One tyrosine stands out at the site we are looking at, sitting on a strand where several binder side chains gather around it. It belongs to our target, 8-oxo-dGTP diphosphatase from Desulfovibrionaceae, and our binder is a helical miniprotein of 63 residues. All the structures and binding outcomes here come from computation, and none has been measured.

Here is the target: MRVVPVVAGILWRGDRFLAVCRPEGKPRAGAWEFPGGKVEPGETPEEALARELGEELGVRPLTASLWREVRHDYPELSVALRFYHVTRFEGEPFPHEGHGLAWMTRTEALALPFLEADLELVADLPDRP

And here is the starting binder: MSELAKAAISLFERFEKKLEEEFPDFVKKLRKLMKESPDYEDATDYFLDFLITTPYDVSFMIP

Co-folded model of the target and the binder:
Amino acid sequence: MRVVPVVAGILWRGDRFLAVCRPEGKPRAGAWEFPGGKVEPGETPEEALARELGEELGVRPLTASLWREVRHDYPELSVALRFYHVTRFEGEPFPHEGHGLAWMTRTEALALPFLEADLELVADLPDRP
Amino acid sequence: MSELAKAAISLFERFEKKLEEEFPDFVKKLRKLMKESPDYEDATDYFLDFLITTPYDVSFMIP
């Protein structure tokens, strides 16, 4: 069974977190999600999180803690998602890969078209990390 | 072709008819990417992104 590990970061600034909107050219363009991506061969999940946040947003996570793990087991492969609260980071988020960006509360996020994979997580978010 | 690409292709082939019925535009683009990329790298990434982001819509693939 092959497992595809994926990481995502929930960046917090007070009681708001950062969500990104998928740009044209990606599947589900226009959907909101947490920034992240696949773990590459030879990376730890934490290394992948730092790389993906750097590539997508130009930020470096300083304090990150694993919040949720979600797994989907398909017959020939599985996807394993790790969601991290990122409560300290360096840099100001900028859409280096063309994503829309918004700082939002949980209530605001529930009114947006988030990816299916992320919707239950949005509903379960605390008011602050 | 990588082991991940082989697994992804095998999974697609197993559910191809149902995927085409439920998500015809997705399958159309996936087939195009398969033709354009001899190593299936772009097609594999596209299919994996779909599996990662839409598990609820493809729950028929989960045992």
């Amino acid at each position: 069974m092959r497992v595809v590990p994926v990481v995502a970061g929930i960046l917090w600034r007070g009681d708001r977190f950062l969500a990104v909107c998928r740009p044209e050219g990606k599947p589900r363009a226009g959907a909101w999600e947490f920034p992240g991506g696949k773990v590459e061969p030879g990376e730890t999940p934490e290394e992948a999180l730092a790389r993906e946040l750097g590539e997508e947003l130009g930020v470096r996570p300083l304090t990150a803690s694993l919040w949720r793990e979600v797994r989907h087991d398909y017959p020939e492969l599985s996807v394993a998602l790790r969601f991290y609260h990122v409560t300290r980071f360096e840099g100001e988020p900028f859409p280096h890969e063309g994503h829309g960006l918004a700082w939002m509360t949980r209530t605001e996020a529930l009114a947006l078209p988030f990816l299916e994979a992320d919707l239950e997580l949005v509903a379960d978010l605390p008011d602050r990390p | 072709m990588s082991e991940l690409a082989k697994a992804a292709i095998s999974l697609f082939e197993r559910f191809e008819k149902k995927l085409e019925e439920e998500f015809p535009d997705f399958v159309k683009k996936l087939r195009k990417l398969m033709k354009e990329s001899p190593d299936y790298e772009d097609a594999t990434d596209y299919f994996l992104d779909f599996l990662i982001t839409t598990p609820y819509d493809v729950s028929f693939m989960i045992p």

That tyrosine is Tyr74. The target also offers hydrophobic strand residues, including Val4, Val6, Leu77 and Val79, basic residues such as Arg22, Arg28 and Lys38, and the acidic Glu76 and Glu116. Every mutation is made in the binder, on the best design so far, which we call the current lead.

## Leu4Phe and Leu51Glu

Our first mutant pairs Leu4Phe with Leu51Glu and is predicted to bind far more weakly than the starting design. Originally, Leu4 rests against target Arg2 and Val4, while Leu51 lies against target Tyr74 and forms a backbone hydrogen bond to it. The mutant cannot be placed reliably on the target. Burying a charge beside the ring may be costly, but we cannot separate the two mutations.

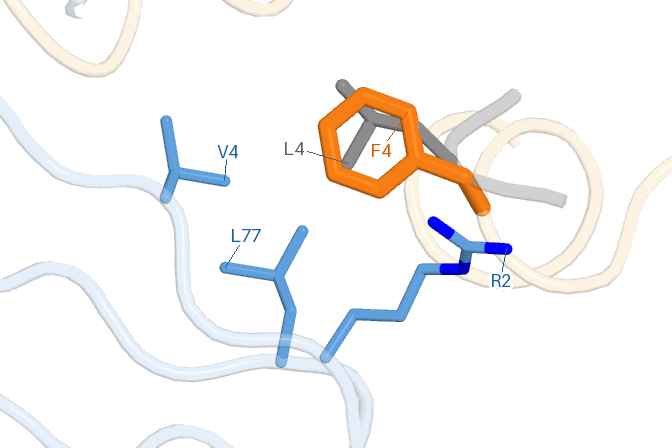
Leu4Phe is shown with the old side chain in gray, the new one in orange, and target Arg2, Val4 and Leu77 in blue. Each close-up shows one of several predicted models, with close polar atoms joined by dashes; the text counts only contacts that most of the models share.

## Ile52Pro

Ile52Pro leaves predicted binding about the same. In the third helix, isoleucine touches target Val6 and Val79, and proline keeps only Val79. Proline usually strains a helix, so shifts nearby may compensate, including a new contact between binder Phe50 and target Pro27. We keep isoleucine.

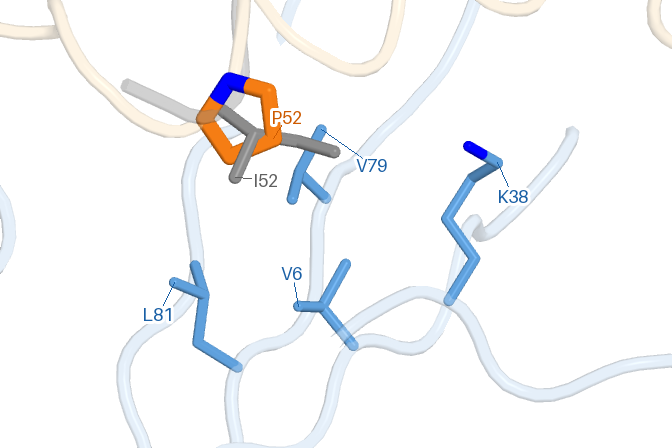
Ile52Pro appears with target Val6, Lys38, Val79 and Leu81.

## Pro55Asn

Pro55Asn underperforms in silico. This loop proline sits against target His72 and Ala117, and asparagine keeps both contacts while adding a hydrogen bond to His72. Contacts elsewhere are both gained and lost, leaving no clear explanation.

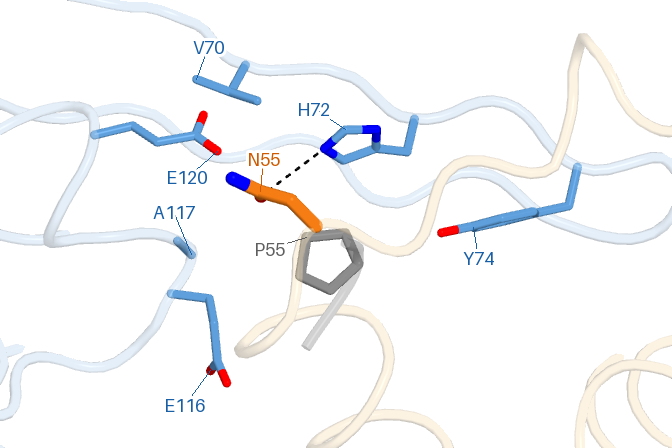
Pro55Asn is drawn among target residues including His72, Tyr74 and Ala117.

## Asp45Glu

Asp45Glu is computed to be roughly neutral. The third-helix aspartate forms a salt bridge with target Lys38, whereas the longer glutamate only grazes it. That suggests the bridge contributes little.

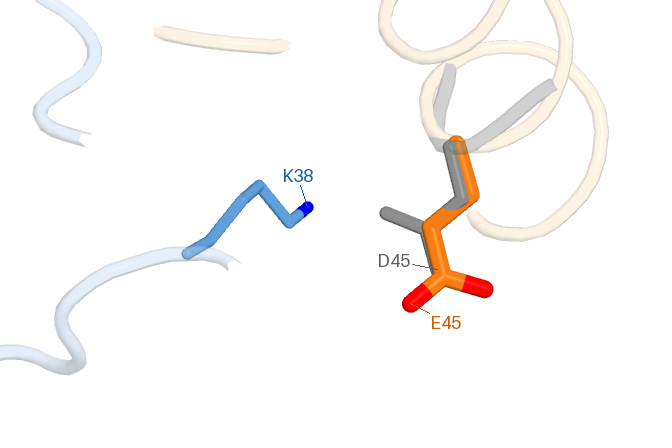
Asp45Glu is shown with target Lys38.

## Thr54Tyr

With Thr54Tyr, the binder is predicted to bind more weakly. This loop position keeps its contact with target Arg28 and gains a hydrogen bond to it. However, binder Tyr56 and Asp57 lose their backbone hydrogen bonds with target Glu116, so the bulky ring may displace its neighbors.

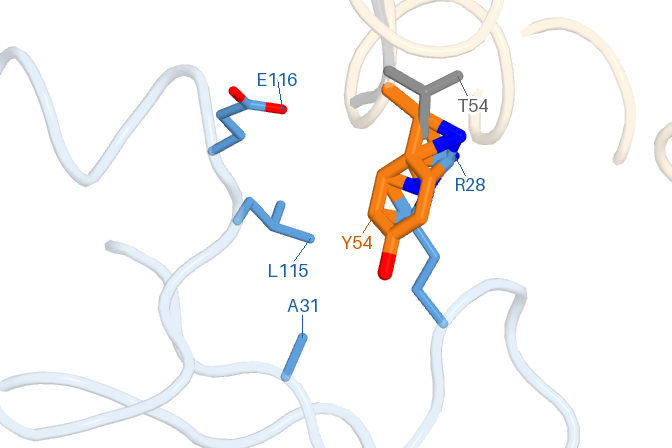
Thr54Tyr appears alongside target Arg28, Ala31, Leu115 and Glu116.

## Pro55Ser

Pro55Ser performs about as well as the current lead in silico. Serine gives up target Ala117 and, like asparagine, hydrogen-bonds to target His72. Proline therefore seems dispensable, although neither polar replacement turns that bond into an advantage.

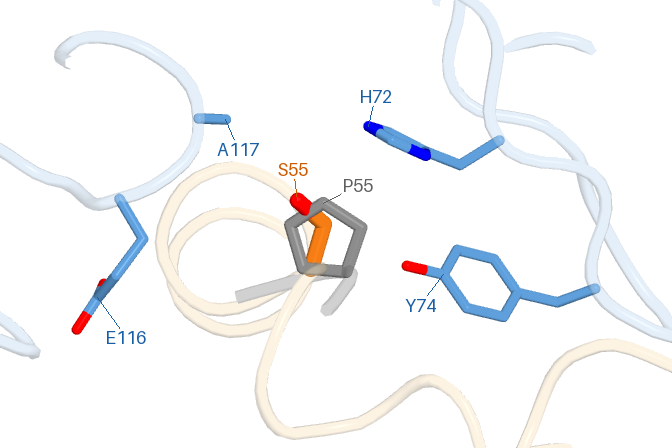
Pro55Ser is seen with target His72, Tyr74, Glu116 and Ala117.

## Leu51Phe

Leu51Phe is computed to be strongly unfavorable. In the third helix, phenylalanine reaches target Leu77 and Val79 as well as Tyr74, but the backbone hydrogen bond to Tyr74 disappears. Binder Leu48 also leaves target Val4, and binder Val58 leaves Tyr74. The ring may fit poorly in a space suited to leucine. Our starting design remains the current lead.

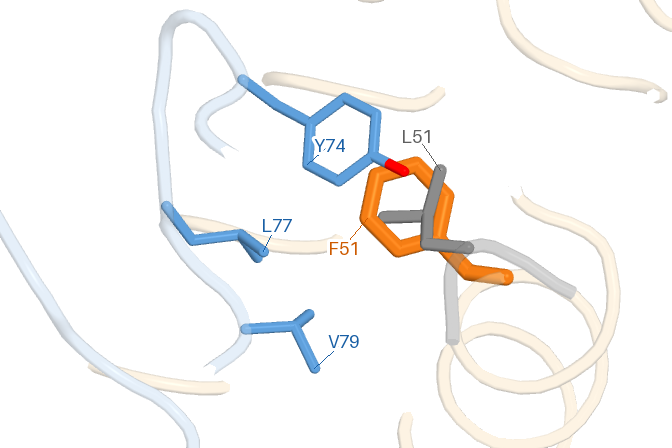
Leu51Phe is shown with target Tyr74, Leu77 and Val79.

## Thr53Val

The Thr53Val mutant is predicted to bind more tightly and becomes the current lead. At the end of the third helix, threonine touches target Leu115, while valine also lies against target Arg22 and Arg28. Swapping a hydroxyl for a methyl preserves the branched shape, and probably better suits the leucine and the arginines' hydrocarbon stems.

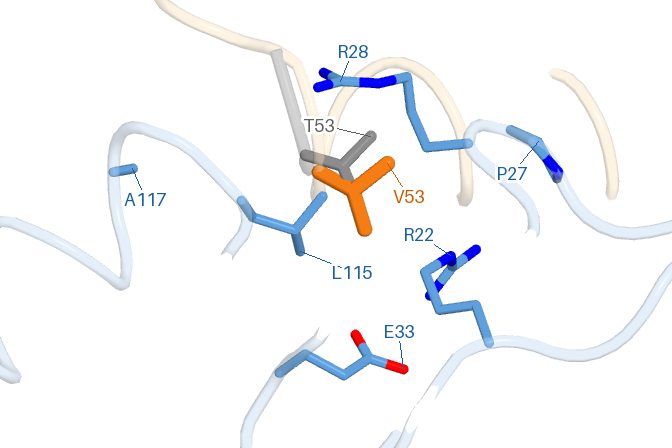
Thr53Val appears among target residues including Arg22, Arg28 and Leu115.

## Asp57Glu

Asp57Glu makes little difference to predicted binding and is set aside. Either acid at this fourth-helix position forms a salt bridge with target Arg28 while lying near the negative charge of target Glu116. Extra length apparently leaves that balance intact.

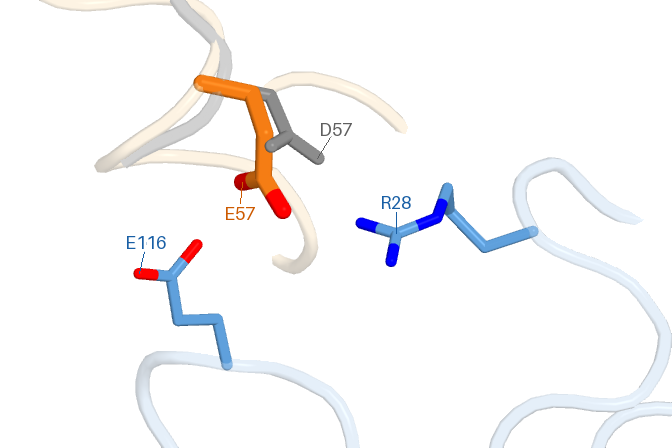
Asp57Glu is drawn with target Arg28 and Glu116.

## Pro63Val

Pro63Val underperforms the current lead in silico. The terminal proline rests on target Pro75, but valine finds no lasting partner. Binder Leu11 also loses Pro75, and binder Leu48 loses target Leu77, suggesting that the disturbance spreads beyond the tail.

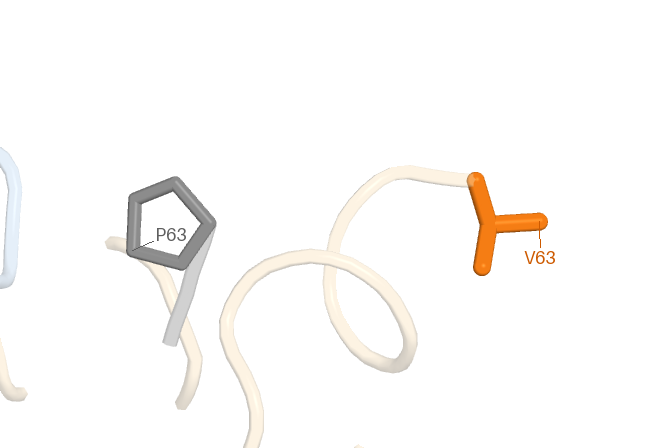
Pro63Val is shown with the old binder overlaid on the new pose and no target residue near enough to draw.

## Ala8Glu and Ser10Asn

Together, Ala8Glu and Ser10Asn are computed to be about neutral, and neither is kept. In the first helix, position 8 hardly reaches target Leu77 with either side chain. Asparagine at position 10 loses serine's packing against target Glu76 but preserves the hydrogen bond, which may be enough.

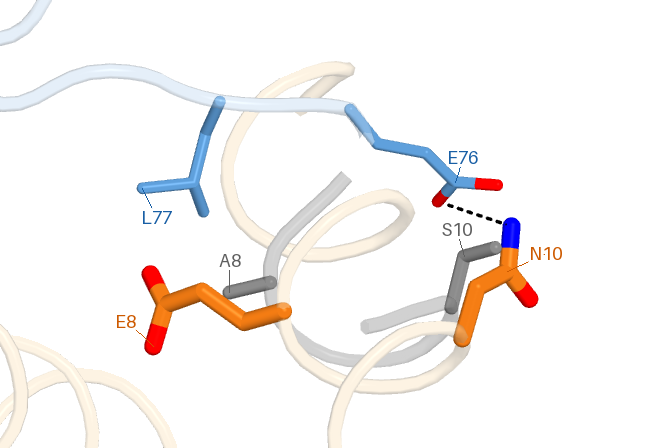
Ala8Glu and Ser10Asn appear with target Glu76 and Leu77.

## Glu3Lys and Leu51Phe

Combining Glu3Lys with Leu51Phe gives a mutant predicted to bind far more weakly. Binder Glu3 has a salt bridge to target Arg2, whereas lysine, with its opposite charge, holds no stable contact. Phenylalanine keeps target Tyr74 but loses the backbone hydrogen bond and the contact with target Leu77. Since Leu51Phe alone fares so poorly earlier, it could explain much of this result.

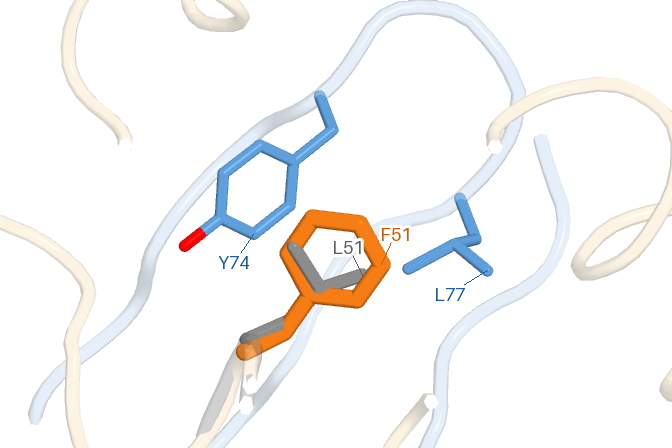
Leu51Phe is seen beside target Tyr74 and Leu77.

## Asp45Glu revisited

Asp45Glu, now alongside Val53, again leaves predicted binding essentially unchanged. This time aspartate only brushes target Lys38 and glutamate makes the salt bridge. Neither making nor breaking this pair seems to matter much, and aspartate stays.

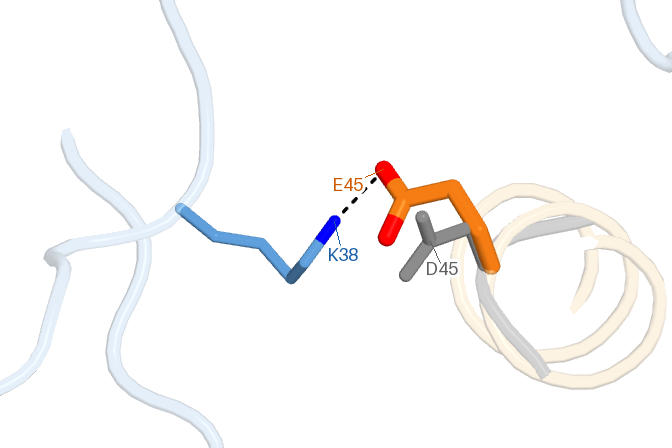
Asp45Glu is drawn next to target Lys38.

## Asp57Glu and Ile62Gln

Asp57Glu with Ile62Gln outperforms the current lead in silico, and we carry both forward. Position 57 keeps the same charged neighbors, and glutamine in the tail touches target Tyr74 as isoleucine does. Among the new contacts elsewhere, binder Pro63 meets target Asp73. Because Asp57Glu alone is neutral on the same lead, the gain probably needs Gln62, alone or in combination, perhaps to reposition the tail.

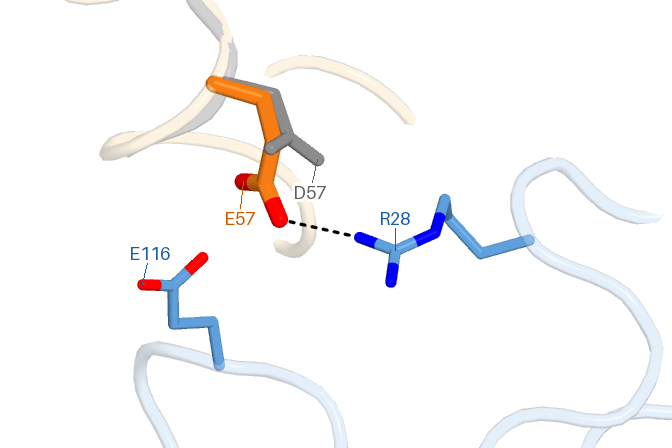
Asp57Glu is shown beside target Arg28 and Glu116.

## Glu3Tyr

Glu3Tyr is about level with the current lead in silico and is not retained. Both side chains lean on target Arg2 from the start of the first helix, so a negative charge appears unnecessary here.

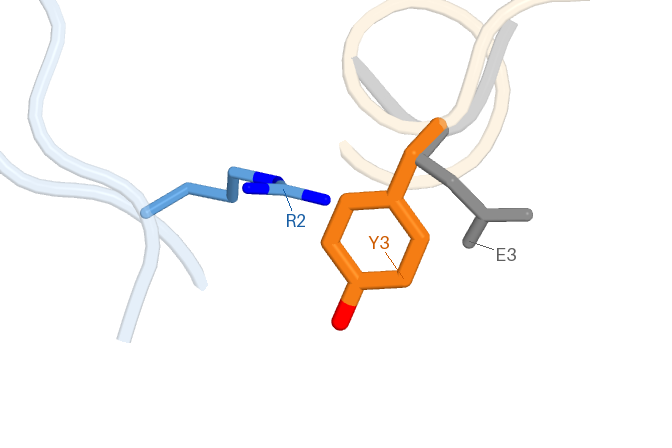
Glu3Tyr appears with target Arg2.

## Lys29Arg

Predicted binding hardly moves with Lys29Arg. From the second helix, either residue donates a hydrogen bond to the backbone of target Gly25. Arginine adds some packing there without evident benefit, so lysine stays.

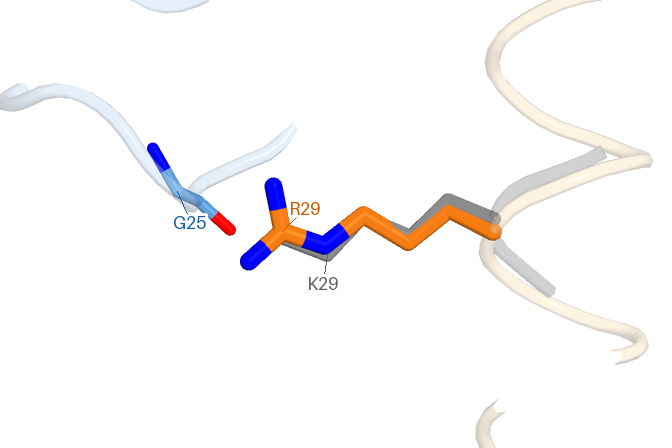
Lys29Arg is drawn with target Gly25.

## Pro63Val revisited

Pro63Val, now alongside Glu57 and Gln62, is computed to be favorable and joins the current lead. Here proline touches target Asp73 and Tyr74. Valine keeps both, adds target Pro75, and makes a backbone-to-backbone hydrogen bond with Asp73, while binder Gln62 gains a hydrogen bond to Tyr74.

Unlike proline, valine has a backbone NH to donate. That may help only once the tail lies along the target strand, which would explain why the same mutation is unfavorable earlier.

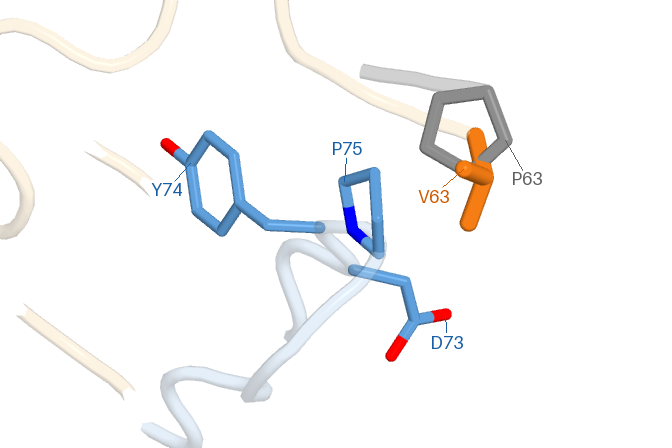
Pro63Val is shown with target Asp73, Tyr74 and Pro75.

## Phe15Ile and Asp49Gln

The mutant carrying Phe15Ile and Asp49Gln is predicted to bind much more weakly and is dropped. Phe15, in the first helix, rests against target Pro75. Asp49, in the third, forms a salt bridge with target Arg22 and touches target Pro27. Neither replacement maintains a contact. Losing the ring, the charge or both could be responsible.

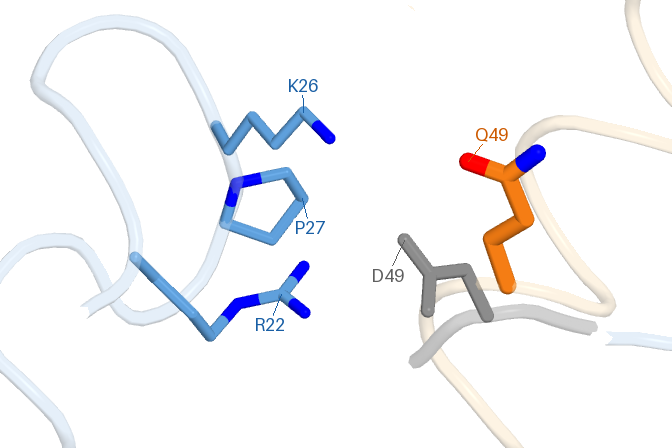
Asp49Gln appears with target Arg22, Lys26 and Pro27.

## What this target asks for

Our best design carries Thr53Val, Asp57Glu, Ile62Gln and Pro63Val. It is predicted to bind far more tightly than the starting binder, with a confidently modelled interface.

Here is its sequence: MSELAKAAISLFERFEKKLEEEFPDFVKKLRKLMKESPDYEDATDYFLDFLIVTPYEVSFMQV

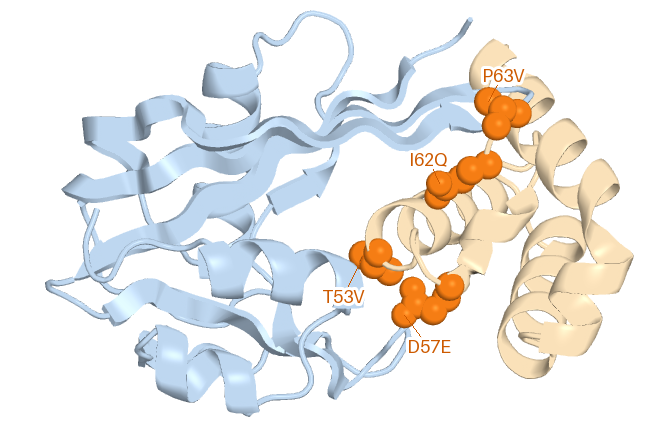
The final complex shows the target in pale blue and the binder in pale orange, with the mutated side chains as orange spheres.

The predictions favor a binder that surrounds target Tyr74, here with Leu11, Leu51, Val58, Met61, Gln62 and Val63. Binder Leu48 and Ile52 cover the hydrophobic strands, and a small nonpolar side chain at position 53 suits target Arg22, Arg28 and Leu115. At the tail, valine's backbone pairing with target Asp73 is favored only after Glu57 and Gln62 are in place.

Around that center, the modelled interface keeps a hydrogen-bonding residue at binder position 10 for target Glu76 and an acid at 57 for target Arg28. The predictions also favor preserving the aromatic ring at 15 and the acid at 49, though these are only tested together. They are largely indifferent to like-for-like swaps at 29 and 45. They argue against tyrosine at 54, asparagine at 55 and, most consistently, replacing Leu51, where every mutant carrying an aromatic or charged side chain is computed to be strongly unfavorable.